# Side-chain replacements in a minibinder for a death-on-curing toxin

The target, a type II toxin-antitoxin system death-on-curing family toxin from Actinomycetota: MIKLNVRDVLSLYKIVCSATGGISEIRDIGALESAIYHSYASFEGKDLYETIEEKASRHAYGIIRNHPFLDGNKRTGLFVMLVFLELNGIELKFSQSELVALGTNIAKGTVDSRHIEKWIIRHKEKK

The starting binder, 77 residues long: MERKILRAVIRMAKKEVPKFPKDIQEVVKKVIEMVEKDMKEAKRLARELLKKIKEGGIDPNIAFLVAHFAVYTIHHQ

Backbone model:
Amino acid sequence: MIKLNVRDVLSLYKIVCSATGGISEIRDIGALESAIYHSYASFEGKDLYETIEEKASRHAYGIIRNHPFLDGNKRTGLFVMLVFLELNGIELKFSQSELVALGTNIAKGTVDSRHIEKWIIRHKEKK
Amino acid sequence: MERKILRAVIRMAKKEVPKFPKDIQEVVKKVIEMVEKDMKEAKRLARELLKKIKEGGIDPNIAFLVAHFAVYTIHHQ
């Protein structure tokens, strides 16, 4: 499994800001670190989030919910999730409208990590 | 790690290419080709690509991954 560390995510964040013209300013670096580390957390030797899809969901949820950046939290959380999935061999097919709606619903608090996981599974590319 | 991420972003962008006007498709393909051959030229073409997306009135919902690919290429070490 290929993992993303905090430095990798910060690089992706700067890309999101450059693409959208937003301010690339960190509000709370501890909030970002917590979101990233939680995706790989274990208890009694067992990962809390076992599958690639579960970990990817947690990256998006944690970044968007913890709001570590002044701007671009939704786009960054989604982009990090997509990059993580692609690095680990999970290919998705979706409309950009579906992706935007997912990000909005996470930010509003109407979609949790389990719903994101189901969204990923529903959108996996078939052979 | 930066190279692996770039390749991942390239793969994601390739899947979106058919959705774009022909002139944008051609620039995306050229950027991808030049990433392995001449990163300086790849960066120059990526700046042109980003300009075309912004000026061309491309639906932001369609441009998300391709715009990020262009920006990622520009800033790649």

The site on the target is a largely helical surface where hydrophobic I15, F79, L82, V83 and L87 lie alongside charged R75 and E86 and a loop carrying E91 and F94. The binder meets it with helices 1 and 4.

All structures and binding effects here, however plausible, are computed rather than measured. Each candidate is compared with the parent, the best design so far.

## The N-terminus and the edges of the site

Q: Does the M1L candidate gain or lose affinity compared with the parent?

A: It loses predicted affinity. At the binder's N-terminus, M1 rests against target I2, whereas leucine only grazes target I2, K3, D8 and L87. The longer, more flexible methionine may settle more easily on this edge.

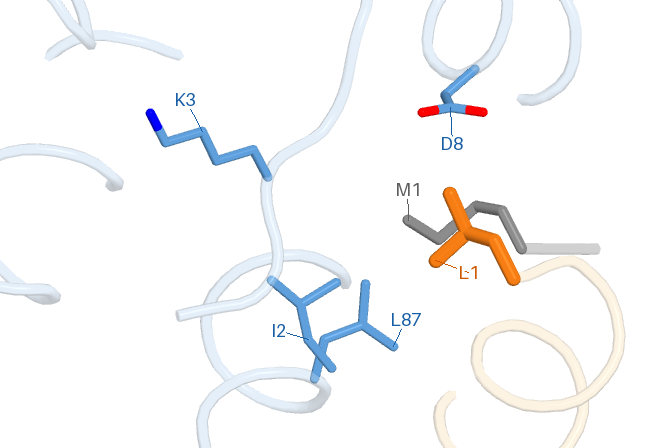
M1L, with the old side chain gray, the new one orange, and target I2, K3, D8 and L87 blue. In every panel, a dashed line is a polar contact in that particular model; some don't hold up in repeat predictions, and the text doesn't count them.

Q: Which better describes K54A: a stronger binder than the parent, or a weaker one?

A: A weaker one, as modelled. K54, on binder helix 3, only brushes target A19, and alanine makes no lasting contact. So faint a contact hardly explains the loss.

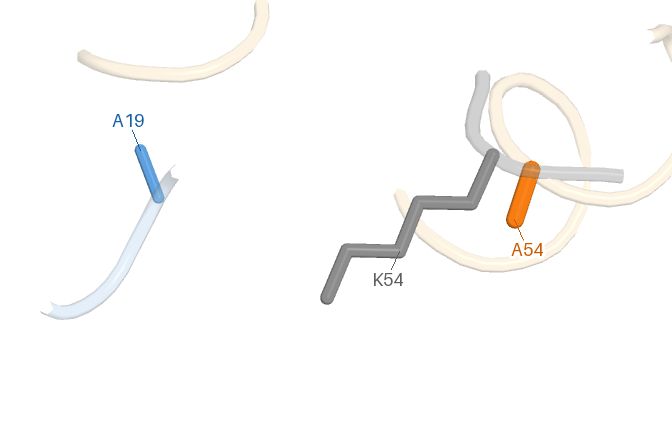
K54A, shown with target A19.

Q: Is binding lower or higher after I5L?

A: Far lower, in the prediction. I5, on binder helix 1, sits against target V83, while leucine merely skims target L4, V83 and L87. Elsewhere, binder L65 meets target F79 and binder H75 leaves target I15. The two side chains are the same size, so the position of the branch probably matters for the fit.

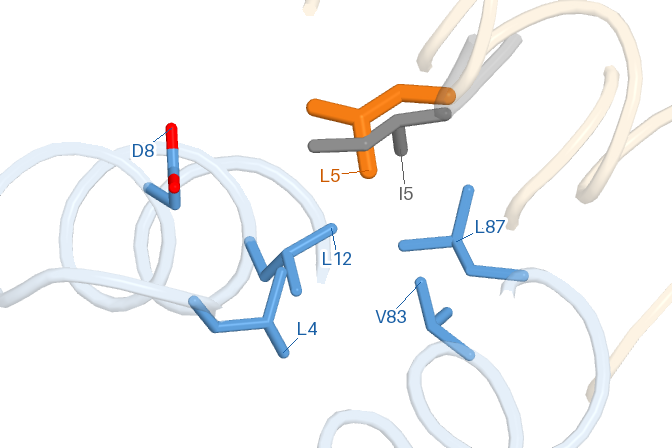
I5L among target L4, D8, L12, V83 and L87.

Q: Is the binder improved by Y72W?

A: It appears not; predicted binding worsens. Either ring on helix 4 lies against target I15, but with tryptophan, binder H75 loses that same partner while binder L65 gains target F79. The larger ring may crowd its neighbours.

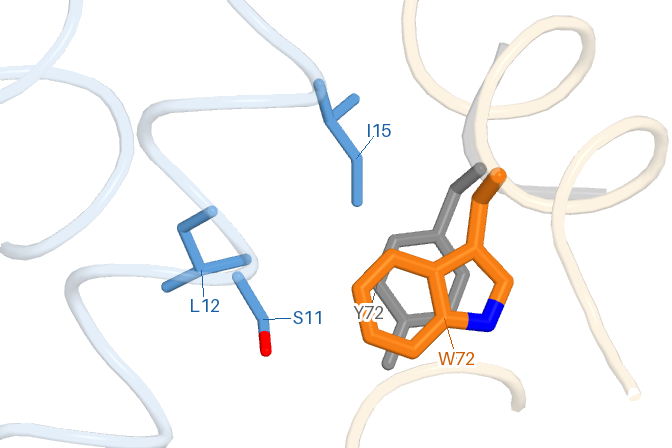
Y72W beside target S11, L12 and I15.

## The faces of helices 1 and 4

Q: Does M12F/K15A leave binding intact?

A: No, it is predicted to impair binding severely. On the parent's helix 1, M12 nestles against target L82, V83 and E86, and K15 forms a salt bridge with E86. The candidate cannot be placed reliably on the target, so its contacts are unknown. A rigid ring, a lost charge or both could be responsible.

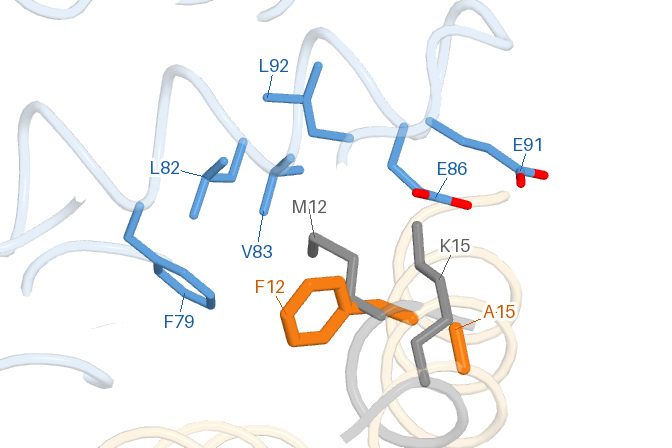
M12F/K15A laid onto the parent's pose, with target F79, L82, V83 and E86.

Q: With K4M/K19R, does the binder become less sticky toward the target?

A: No, it is modelled as about equally sticky. Both replacements lie on helix 1. Position 4 grazes target I2 and L87 either way. Binder K19 brushes target F94, and arginine extends that light touch to S95 and Q96. Neither replacement makes or breaks a firm contact, and neither is kept.

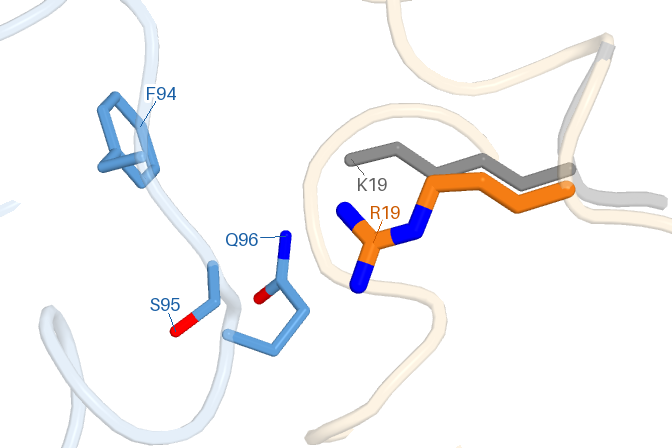
K19R near target F94, S95 and Q96.

Q: Does the E16R/F64W candidate gain or lose affinity?

A: It loses computed affinity. On helix 1, E16 hardly reaches target Q96, whereas arginine leans on target F94 and hydrogen-bonds to its backbone. On helix 4, F64 lies against target R75, F79 and L99; tryptophan keeps F79 and L99 but trades R75 for L82 and Q96. Binder H75 also leaves target I15. The new contacts bring no net benefit, and neither replacement can be blamed alone.

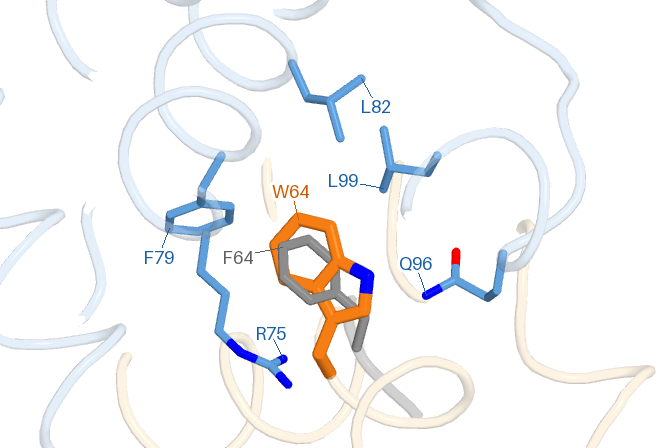
F64W among target R75, F79, L82, Q96 and L99.

Q: Is V71H a stronger binder than the parent, or a weaker one?

A: Neither; it is predicted to bind about equally, and the parent stays. V71, on helix 4, covers target I15, S18 and A19. Histidine gives up I15, while binder H75 gains a hydrogen bond to target S18. The polar gain may offset the hydrophobic loss.

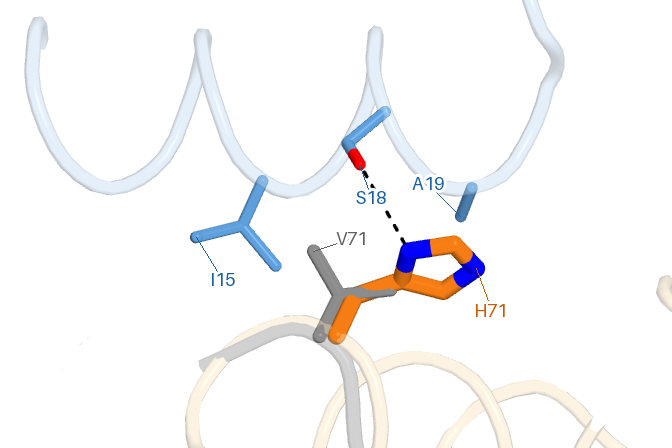
V71H beside target I15, S18 and A19.

Q: Is binding lower or higher after E16H?

A: Lower, as computed. Histidine exchanges the glutamate's faint touch on target Q96 for firmer contact with target F94. The contacts do not explain the loss, though the glutamate's negative charge may matter.

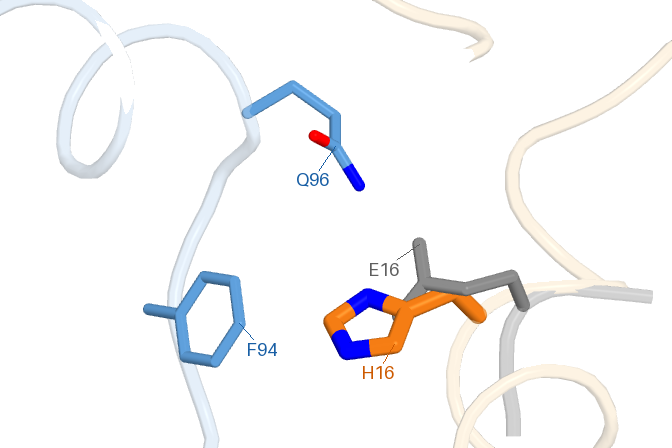
E16H near target F94 and Q96.

Q: Is the binder improved by K15R?

A: It appears so; predicted binding strengthens, and this candidate becomes the parent. Binder K15 pairs with target E86 alone, while arginine forms salt bridges with both E86 and E91 and lies along E91. Its broad, charged tip plausibly suits the span between these acids. Binder L65 also settles against target F79.

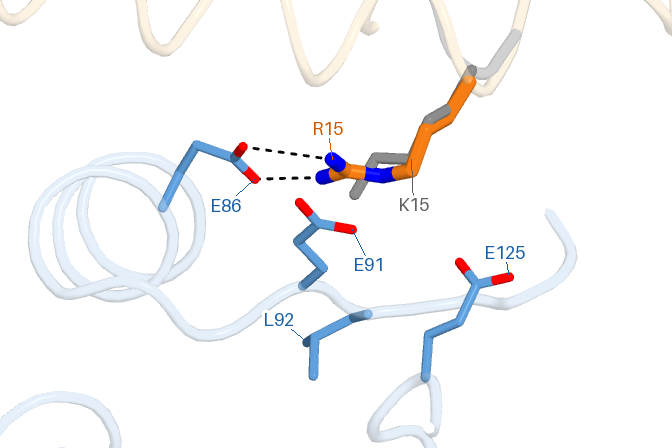
K15R with target E86, E91, L92 and E125.

Q: Does L65Y leave binding intact?

A: No, it impairs modelled binding. On helix 4, leucine contacts target F79, but tyrosine meets target L82 instead. Binder I5 moves from target V83 to D8, binder N61 loses a hydrogen bond to target R75, and binder H75 leaves target I15. Such scattered changes suggest that the larger side chain unsettles both helices.

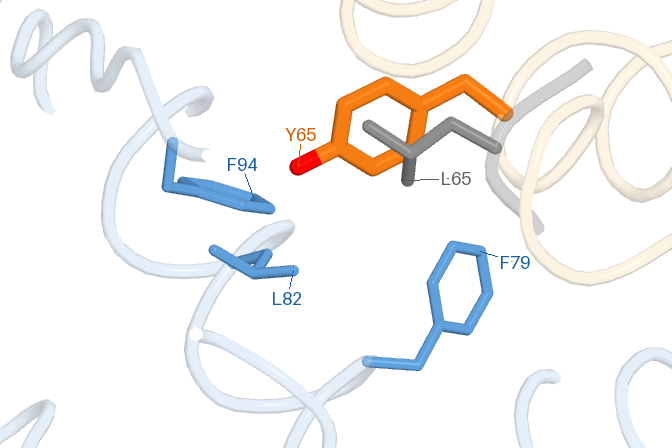
L65Y with target F79, L82 and F94.

Q: With E16M, does the binder become less sticky?

A: Yes, it is expected to be less sticky. Binder E16 skims target F94 and Q96, whereas methionine rests on K93 and F94. Binder R15 gains a hydrogen bond to the backbone of target L92, but binder L65 loses target F79. Every candidate that replaces E16 adds loop contact yet fares worse, hinting that glutamate contributes through its charge or the binder's own fold.

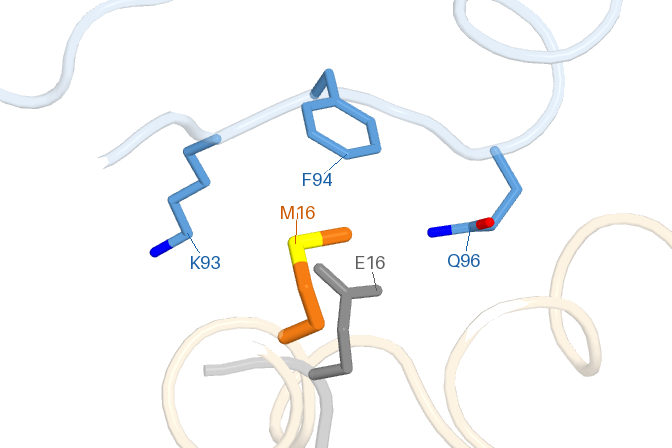
E16M near target K93, F94 and Q96.

## Around target F79 and the F94 loop

Q: Does the K19S/H68N candidate gain or lose affinity?

A: It gains predicted affinity, and both replacements pass into the parent. Binder K19, which by now hydrogen-bonds to the backbone of target F94, gives way to a serine that only grazes target Q96. On helix 4, H68 contacts target I15, V16, A19 and F79, while asparagine keeps just I15 and F79.

Elsewhere, binder R15 bonds to the backbone of target L92, binder N61 leans on target R75, and binder H75 leaves target I15. The smaller asparagine may seat helix 4 more comfortably, but this pair alone cannot assign the credit.

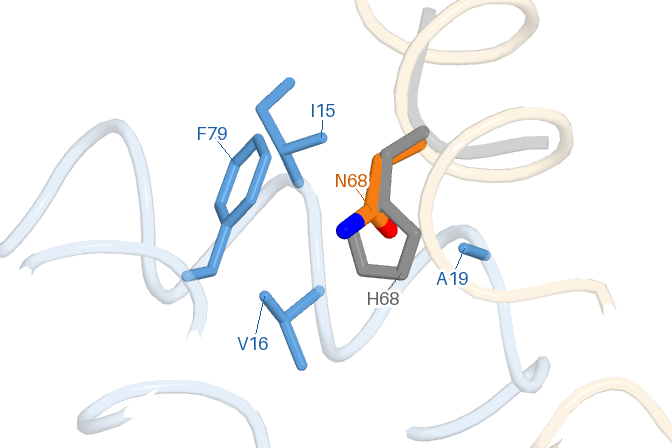
H68N among target I15, V16, A19 and F79.

Q: Which better describes P60S/F64R: a stronger binder than the parent, or a weaker one?

A: A far weaker one, as modelled. On helix 4, P60 brushes target A19, T20 and R75, while serine brushes Q96. Arginine abandons the hold of F64 on target R75, F79 and L99 and scarcely reaches A19.

The whole binder shifts: its I5 moves from target V83 to D8, its L65 and N68 meet target V16 and A19 respectively, and its hydrogen bonds to target L92 and R75 disappear. A positive charge probably suits a hydrophobic patch beside R75 poorly, though losing the rigid proline may contribute.

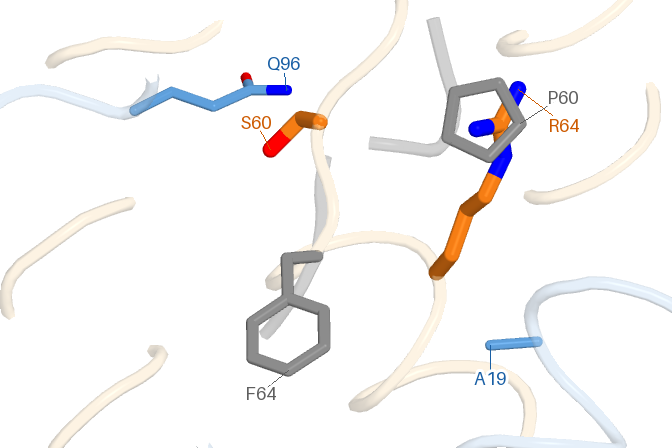
P60S/F64R with target A19 and Q96, the parent laid onto the new pose.

## Along helix 1

Q: Is binding lower or higher after R15N?

A: Neither; predicted binding is essentially the same, and R15 stays. Asparagine gives up the salt bridges to target E86 and E91 and the backbone bond to L92, instead resting on target F94 and hydrogen-bonding to its backbone. Binder M1 and K4 gain target L87, and binder R11 gains E91, while binder I5, A8 and M12 lose target V83, L87 and E86 respectively. A different set of contacts apparently compensates for the salt bridges.

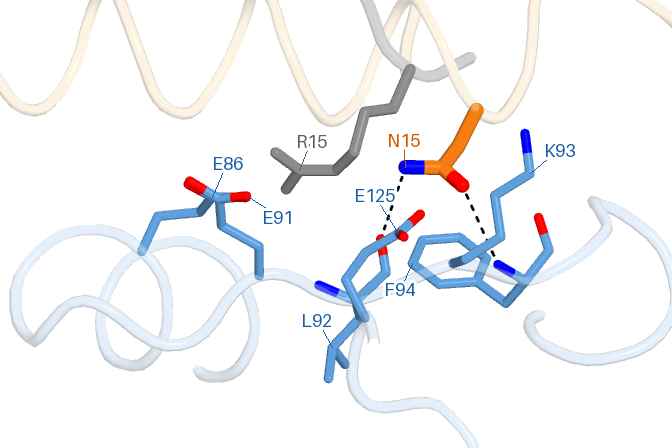
R15N with target E86, E91, L92 and F94.

Q: Is the binder improved by I10A?

A: It appears so; computed binding strengthens, and A10 is carried forward. Neither isoleucine nor alanine makes lasting contact with the target, so the contacts offer no explanation. An indirect effect on how helix 1 sits within the binder is possible.

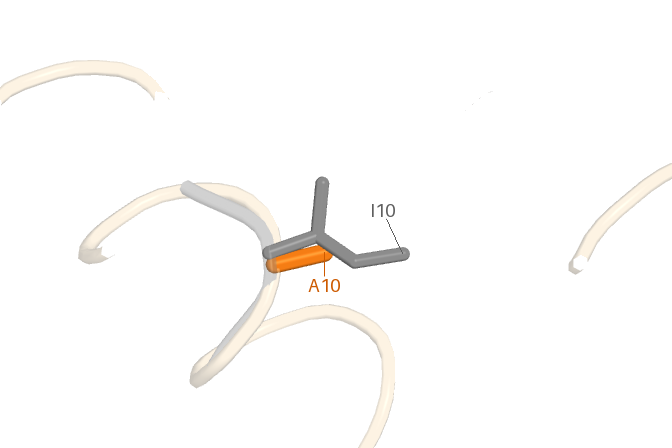
I10A, with no target residue near enough to draw.

Q: Does S19K leave binding intact?

A: Yes, and it is predicted to improve it, so the replacement is kept. Binder S19 has no stable partner on the target, while the restored lysine hydrogen-bonds to the backbone of target F94, probably thanks to its longer reach. Binder N61 gains target Q96 and V100, and binder I62 gains Q96, although binder R15 loses its bond to target L92. This suggests that H68N drives the gain from K19S/H68N, though it is never tried alone.

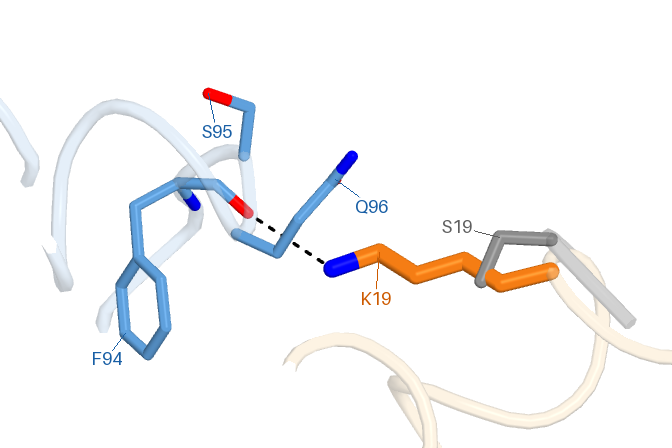
S19K near target F94, S95 and Q96.

## The whole interface

The best design carries I10A/K15R/H68N and is predicted to bind far better than the start, with a confidently modelled interface.

Its sequence: MERKILRAVARMAKREVPKFPKDIQEVVKKVIEMVEKDMKEAKRLARELLKKIKEGGIDPNIAFLVANFAVYTIHHQ

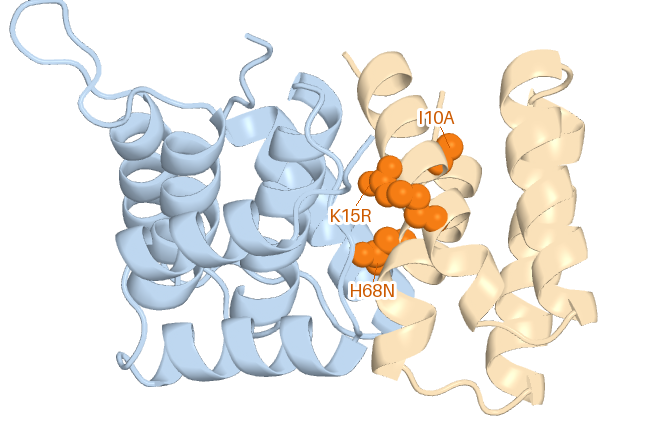
The final complex, with the target pale blue, the binder pale orange and the I10A/K15R/H68N side chains as orange spheres.

The predictions favor a closely fitted hydrophobic centre. On helix 1, binder I5 and M12 cover target L82, V83 and L87, with binder M1 on target I2 nearby. On helix 4, binder F64 and L65 meet target F79, and binder V71 and Y72 meet target I15. A compact asparagine appears to suit position 68 between them, and position 71 tolerates histidine.

At the polar rim, the predictions favor binder R15 pairing with target E86 and E91, though asparagine does about as well through other contacts, and binder K19 reaching the backbone of target F94. They also favor binder A10, E16 and K54, for reasons the contacts leave open.

They disfavor leucine at binder positions 1 and 5, larger aromatic side chains at 65 and 72, and replacing E16 with residues that add loop contact. A ring at 12 and tryptophan or arginine at 64 are also suspect, although each is seen only alongside another replacement.